Designing a nanobody against a PadR-family regulator

The target is a PadR N-terminal domain-containing transcription regulator from Actinomycetes. Its site combines an extended stretch at the N-terminus with neighboring helices and loops, presenting both hydrophobic and charged side chains.

Target sequence: MERLSRLTPATIDVLKVLVAAEDPVWGLQIVKTTSRPSGSVYPILDRLESLGWVSSAWEDETPRHGARRRYYQLHEEARELAVAAITTFENKQALGHSPRMRPVGLAGA

Starting nanobody sequence: DVQLVESGGGLVQAGGSLRLSCAASGFTGDDLAMYWGRQAPGKGREWVSFILEINGSTAYASSVKGRFTISRDNAKNTLYLQMNNLKPEDTALYYCAKLYISDDDELEASWGQGTQVTVSS

Co-folded model of the target and the binder:
Amino acid sequence: MERLSRLTPATIDVLKVLVAAEDPVWGLQIVKTTSRPSGSVYPILDRLESLGWVSSAWEDETPRHGARRRYYQLHEEARELAVAAITTFENKQALGHSPRMRPVGLAGA
Amino acid sequence: DVQLVESGGGLVQAGGSLRLSCAASGFTGDDLAMYWGRQAPGKGREWVSFILEINGSTAYASSVKGRFTISRDNAKNTLYLQMNNLKPEDTALYYCAKLYISDDDELEASWGQGTQVTVSS
């Protein structure tokens, strides 16, 4: 079997930001919100885009100095898939002694 | 063991149609989706279409939307890709994949060896 992606805590954190967002999210904002290294976040976003879960676009030309921003958005049809992945990961974490996760729905809030 | 066997590829003139099939067997994980992907010469892999297992919702890459249709026959465990109005840029190795969560909590895909589609002018 060839593996397309790993469901890691970092991947789940990225998916949660994208599921919660109503608008495209700047890549560095995802890094900041997840508190994950950029060296982890951007490869995750690239993999999600190659799977068709996420689309990205560069901002239009801006008078702001610095590099143009790249924005990411969950594809609408992939929303249910992302939620299913998050839910499955967290349910298995509750049974399998995850290093980090509190069980979703089992622990209350 | 997961097996995926693609068929239906071939040589076709621009504007023509082909129907690809993917026979799937041997799955043991939590299934999420089935995919069609392709790899053209000199390009990386790209997704073409997927269909969700939970509700049958479909998605298409912008380059194929309106021309390609993904469907599934659950009784035969077979995935289809109807490709209409084919263009030379659709020339690629087409492969199907089944996306699932493995027992060791990894998002995994199983895919076949692919079927070649060649579209001539």

All structures and binding outcomes here are computed predictions, and none is measured in an experiment. Residues are numbered sequentially along each chain, not by an antibody scheme. Target residues are always labelled as such, and all others belong to the nanobody, whose binding loops are CDR1, CDR2 and CDR3. Each variant is made from and compared with the parent, the best design so far, and its changes carry forward only if it becomes the new parent.

Q: What do T58Y and L107T do? T58 in CDR2 grazes target E77, while L107 in CDR3 pairs with the backbone of target S5 and rests against target S5, L7 and W53.

A: Predicted binding is greatly reduced, and the nanobody cannot be placed reliably. Small, polar threonine may cover the hydrophobic patch poorly, though T58Y could also contribute.

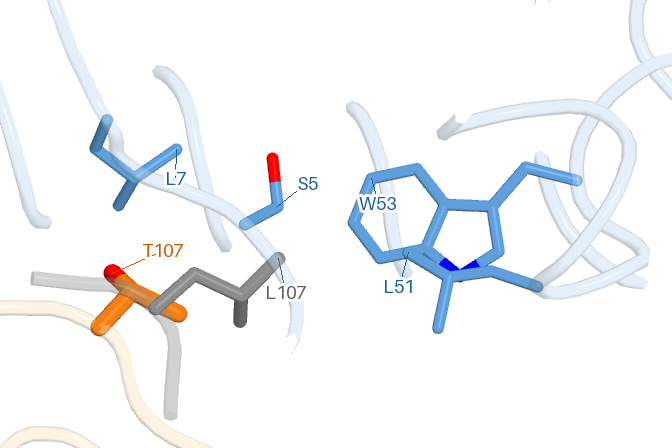
L107T is overlaid on the parent's pose near target S5, L7 and W53, with the old side chain gray, the new one orange and target residues blue. Dashes in these pictures mark polar contacts in a single prediction; the text goes by what most predictions agree on, which may be fewer bonds.

Q: What follows from A33W, I101N, E106Y and A109V? A33 in CDR1 touches target L81. In CDR3, I101 meets target L7, T88 and K92, E106 forms salt bridges with target R3 and R6, and A109 touches target L4 and bonds to the backbone of target E2.

A: Predicted binding is sharply reduced, with no dependable pose. Larger residues may crowd the alanine sites, and asparagine may suit the hydrophobic surroundings of position 101 poorly.

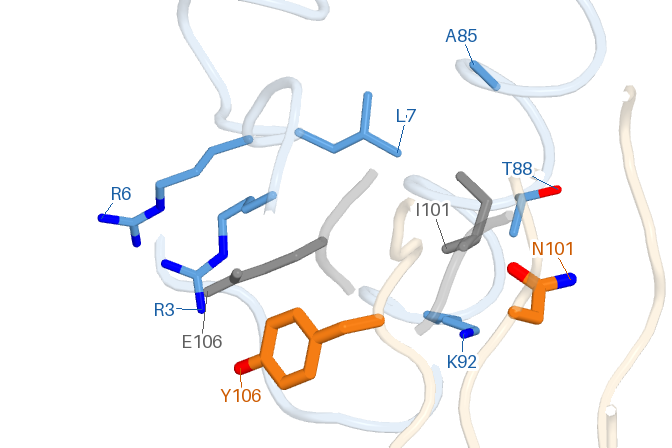
E106Y and I101N are overlaid on the parent's pose near target R3, R6, L7 and T88.

Q: How do A59G, D103Q, E106Y and L107N fare? A59 in CDR2 touches target E77, D103 in CDR3 brushes target K92, and E106 and L107 lie along the target's N-terminal strand.

A: Predicted binding is essentially unchanged. G59 loses its contact and Q103 and N107 only skim the target, while Y106 makes a backbone hydrogen bond with target R6. The nanobody shifts, pairing E6 with target R3 and setting L32 against target L7, which may offset the losses.

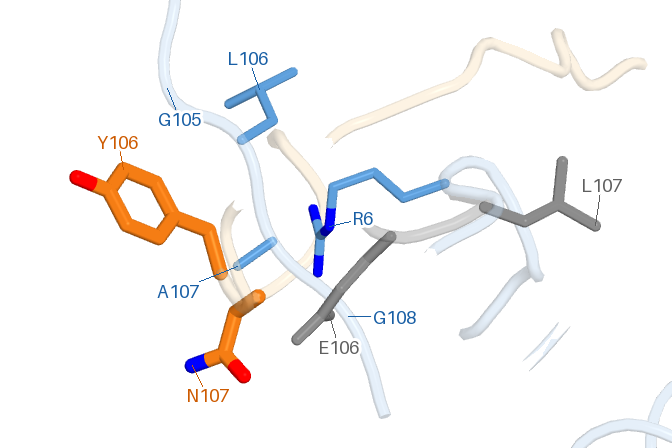
E106Y and L107N appear near target R6, with the parent overlaid on the variant's pose.

Q: What about L52D, L99D, Y100F and L107F? L52 in CDR2 lies against target E80 and L81. In CDR3, L99 and L107 both touch target W53, and Y100 grazes target M1.

A: This variant has greatly reduced predicted binding and no reliable placement. Burying aspartates at hydrophobic contacts is probably costly, and phenylalanine may fit poorly at 107.

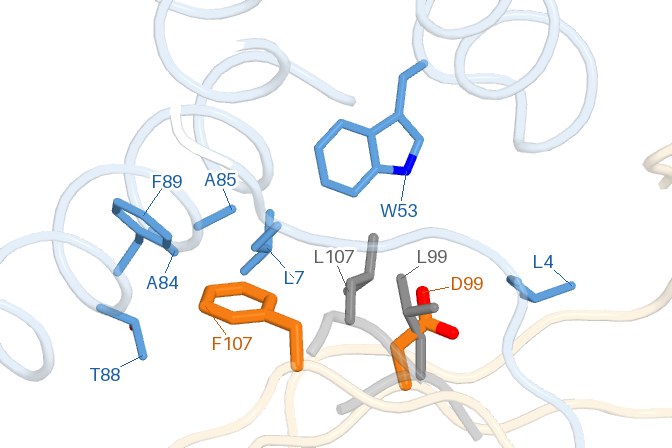
L107F and L99D are overlaid on the parent's pose near target L4, L7 and W53.

Q: What happens with A59I and I101D? A59 sits against target E77, and I101 against target L7, T88 and K92.

A: Predicted binding is reduced, and the pose is uncertain. Aspartate may be a poor neighbor for target L7 despite the nearby lysine, or isoleucine may crowd position 59.

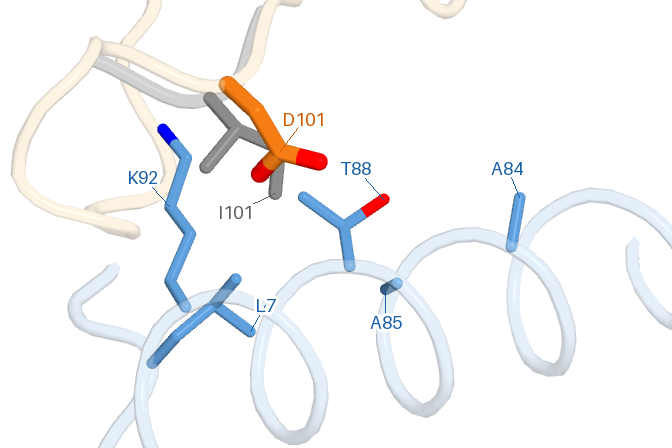
I101D is overlaid on the parent's pose near target L7, T88 and K92.

Q: What do S102G and D103E do in CDR3? S102 makes a backbone hydrogen bond with target K92, which D103 only brushes.

A: They leave predicted binding reduced and the placement unclear. Neither old side chain makes much contact, so the cause may be extra loop flexibility from glycine.

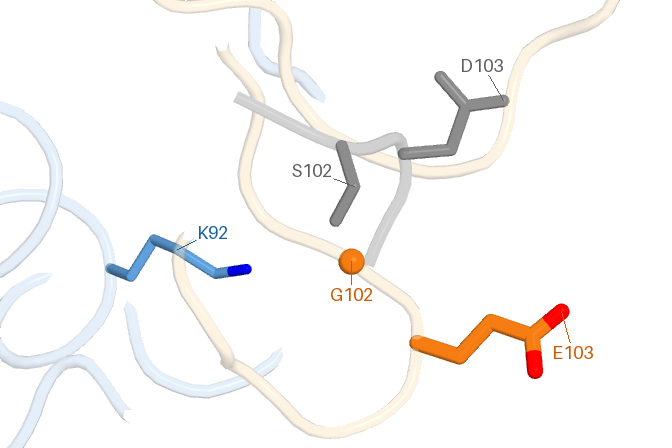
S102G and D103E are shown beside target K92.

Q: How do E106D and E108V fare? E106 pairs with target R3 and R6, while E108 in CDR3 skims target M1, R3 and L4.

A: Predicted binding is improved, and this variant becomes the parent. D106 keeps the salt bridge to target R3, V108 rests on target M1, and L107 gains contact with target L4. Valine favors an extended backbone and may suit this strand better than a loosely engaged glutamate.

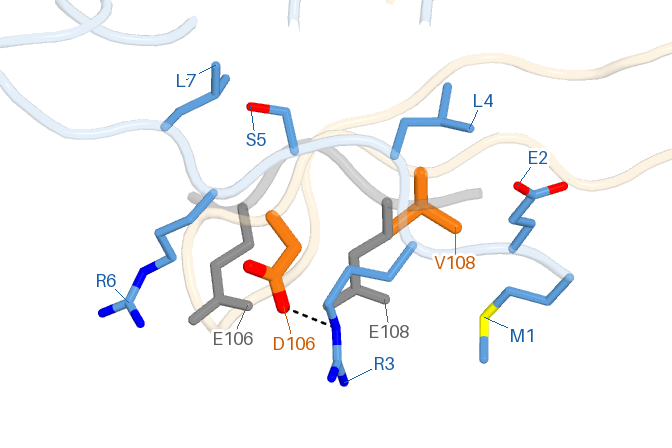
E106D and E108V are shown along target M1 through L7.

Q: What follows from E53S, S102T, D106Y and V108F? E53 in CDR2 has no lasting contact, while S102, D106 and V108 meet target K92, R3 and M1, respectively.

A: Predicted binding is reduced, and no trustworthy pose emerges. Aromatic bulk may crowd the strand, but the responsible change cannot be singled out.

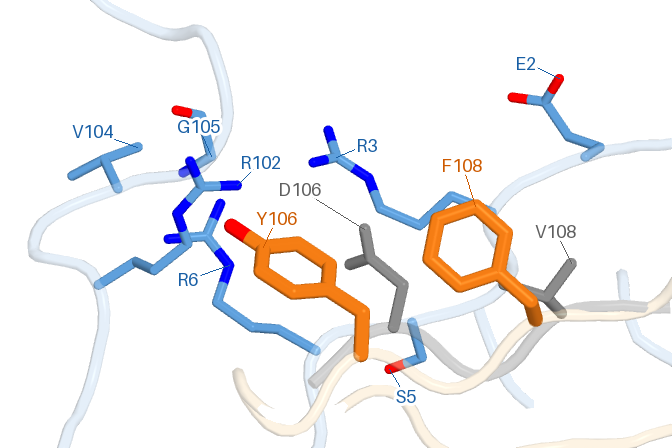
D106Y and V108F appear with target E2, R3, S5 and R6.

Q: What about L52V and D105N? L52 touches target E80 and L81. D105 in CDR3 bonds to the backbone of target L7, touches target F89 and forms a salt bridge with target K92.

A: Predicted binding is greatly improved, giving a new parent. V52 retains target L81, and N105 keeps only the backbone bond. A33 now meets target L81, and Y35 in CDR1 touches and hydrogen-bonds to target L51. The smaller valine may let this face settle closer, though neither change is tested alone.

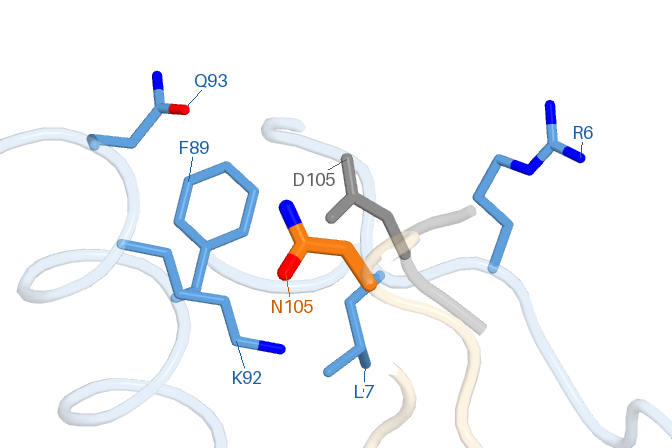
D105N is shown with target L7, F89 and K92.

Q: What happens with D106E and V108E? In this parent, D106 pairs with target R3 and R6, and V108 touches target M1.

A: Restoring the glutamates leaves predicted binding greatly reduced. E108 takes over the salt bridge to target R3 and leaves target M1, while E106 merely touches target R6. This again suggests that a short acid plus valine fits the strand better.

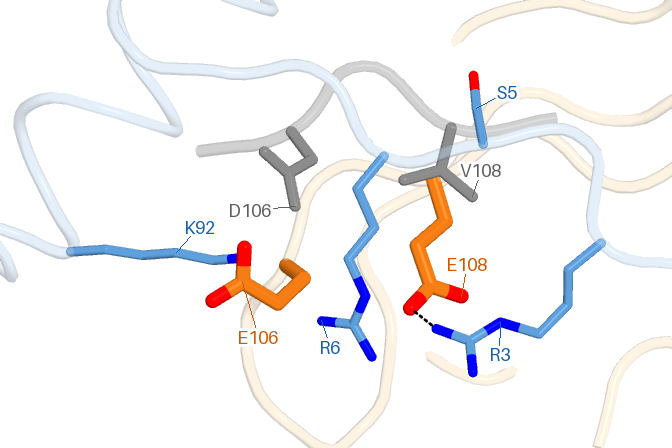
D106E and V108E appear near target R3 and R6, with the parent overlaid on the variant's pose.

Q: How do D31G, I54R, Y100W and N105Y fare? D31 in CDR1 has no lasting contact, I54 in CDR2 grazes target E80, Y100 brushes target M1, and N105 bonds to the backbone of target L7.

A: Predicted binding is improved, and all these changes pass into the new parent. R54 forms a salt bridge with target E80, W100 rests on target M1, and G31 stays unengaged. Y105 keeps its backbone bond, lies against target F89 and K92, and hydrogen-bonds to that lysine's backbone, while S102 loses its bond. Charge pairing and broader aromatic contact may both help.

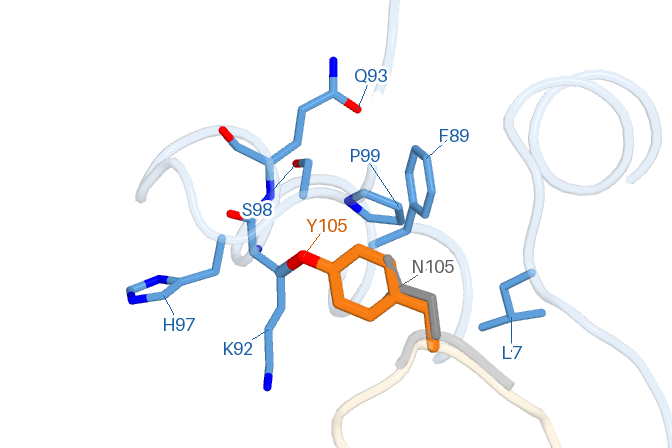
N105Y is shown with target L7, F89, K92 and Q93.

Q: What do Y35W and Y105D do? Y35 hydrogen-bonds to target W53 and the backbone of target L51, and Y105 covers target F89 and K92.

A: Predicted binding is strongly reduced. W35 makes no stable contact, and the nanobody shifts, costing R45, W47 and F50 contacts. D105 keeps the backbone bond and pairs with target K92. Tryptophan probably cannot reproduce the hydrogen bonding of Y35, and losing the ring at 105 may add to the cost.

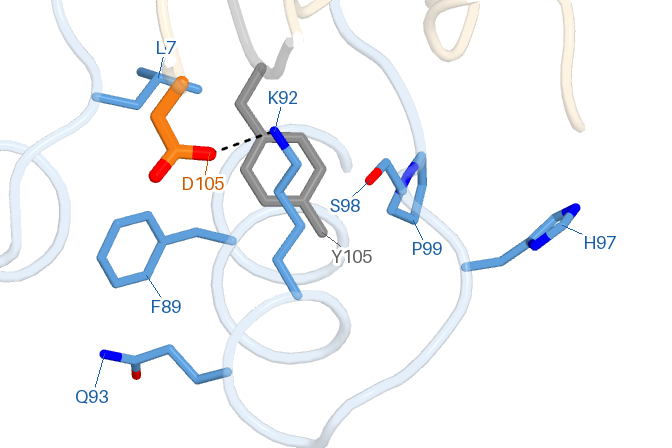
Y105D appears beside target L7, F89 and K92.

Q: What follows from R54G and L99K? R54 pairs with target E80, and L99 now touches target L4.

A: The result is greatly reduced predicted binding. G54 loses the salt bridge, and although K99 still reaches target L4, the pose moves, parting A33 from target L81 and Y35 from target L51. A charge in the hydrophobic surroundings of 99 may drive the movement.

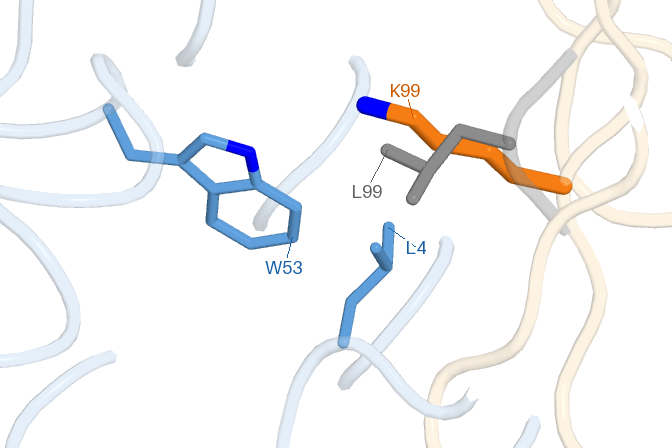
L99K is shown with target L4 and W53.

Q: What about R54K and T58L? R54 forms a salt bridge with target E80, while T58 skims target E77.

A: Predicted binding is about unchanged. K54 preserves the bridge, L58 remains peripheral, and F50 loses contact with target E77. Either positive side chain seems to serve at 54.

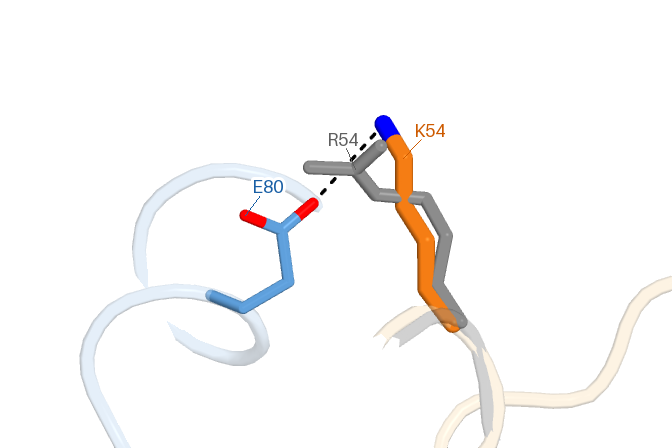
R54K is shown beside target E80.

Q: What happens with L99T, Y105D, D106E and V108F? L99 touches target L4, Y105 covers target F89 and K92, D106 pairs with target R3, and V108 meets target M1 and E2.

A: Predicted binding is sharply reduced. T99 disengages, D105 and E106 make only glancing contact, and F108 lies against target R3. The backbone bond to target L7 also disappears, suggesting that the changes together loosen CDR3 from the strand.

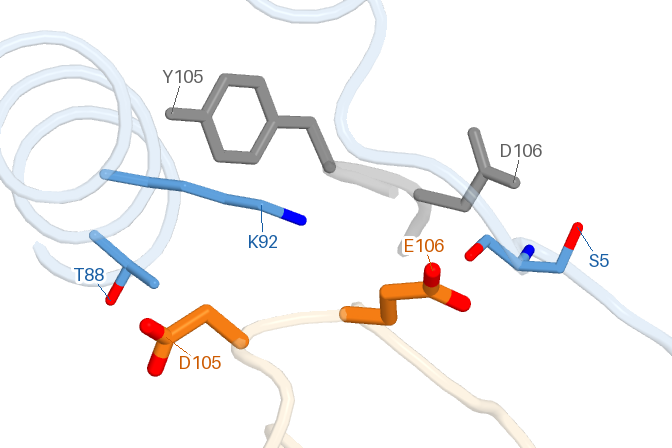
Y105D and D106E appear near target S5, T88 and K92, with the parent overlaid on the variant's pose.

Q: How do F50N and L107F fare? F50 in CDR2 sits among target G52, E77, A78 and L81. L107 pairs with the backbone of target L4 and S5 and rests against target S5, L7 and W53.

A: Predicted binding is greatly reduced, with no reliable pose. Asparagine probably leaves a gap at 50, while phenylalanine may overfill the space at 107.

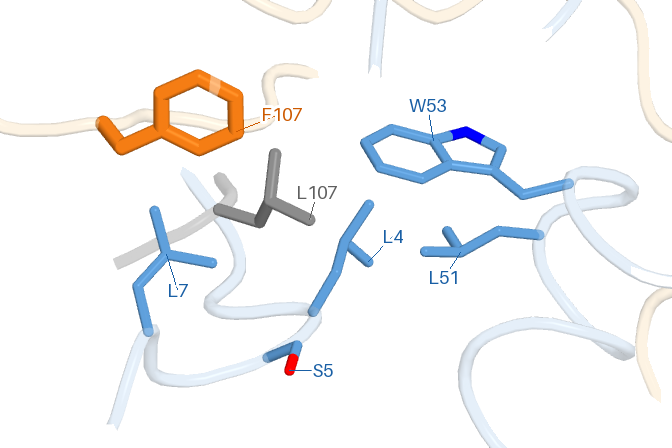
L107F is overlaid on the parent's pose near target L4, S5, L7 and W53.

Q: What do G31S and D106Y do? G31 has no lasting contact, and D106 pairs with target R3.

A: They leave predicted binding roughly unchanged. S31 stays unengaged, and Y106 lies against target R3 and R6. D104 picks up a salt bridge to target R3, which may compensate for the lost acid.

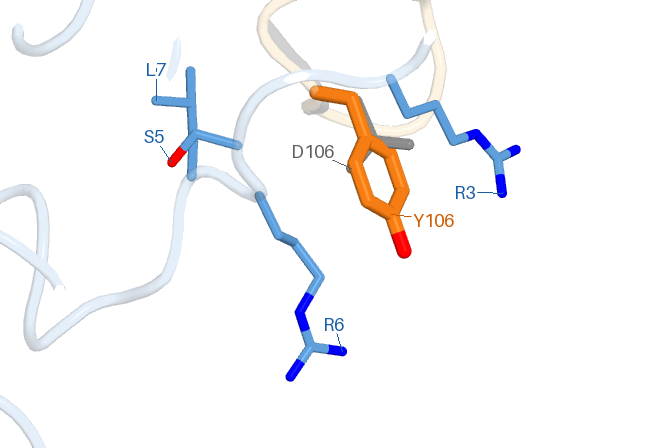
D106Y is shown with target R3, S5, R6 and L7.

Q: What follows from R54G and D106L? R54 and D106 form salt bridges with target E80 and R3, respectively.

A: Predicted binding is reduced. G54 only grazes target E80, which N55 now hydrogen-bonds to, and L106 rests against target R3 and R6. These neutral contacts apparently do not replace the lost charge pairs.

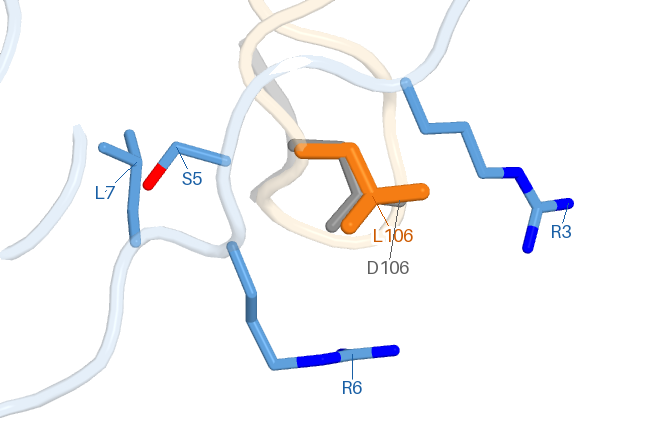
D106L is shown with target R3, S5, R6 and L7.

The best design overall carries D31G, L52V, I54R, Y100W, D105Y, E106D and E108V relative to the start. Its predicted binding is greatly improved, and its interface is modelled with confidence.

Final nanobody sequence: DVQLVESGGGLVQAGGSLRLSCAASGFTGDGLAMYWGRQAPGKGREWVSFIVERNGSTAYASSVKGRFTISRDNAKNTLYLQMNNLKPEDTALYYCAKLWISDDYDLVASWGQGTQVTVSS

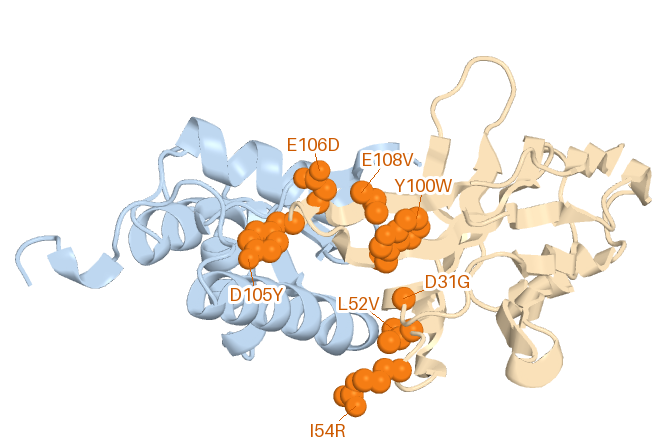
The final complex shows the target in pale blue and the nanobody in pale orange, with side chains that differ from the start as orange spheres.

For this target, the predictions favor a CDR3 that runs along the N-terminal strand, with backbone hydrogen bonds from positions 105, 107 and 109. Around them, they favor aliphatic side chains at 99, 101, 107 and 108, aromatic rings at 100 and 105, and an aspartate within reach of target R3. Against the helices and their adjoining loop, they favor a small residue at 33, a hydrogen-bonding tyrosine at 35, phenylalanine at 50, compact valine at 52, and arginine or lysine at 54 opposite target E80. Framework residues R45, W47 and W111 add support.

Because every variant combines changes, these preferences remain inferences. The predictions argue against charges at 99 or 101, the glutamate pair at 106 and 108, tryptophan at 35, and phenylalanine at 107 or 108. They generally favor keeping L107, whose replacement is tolerated only in a shifted pose with new contacts elsewhere.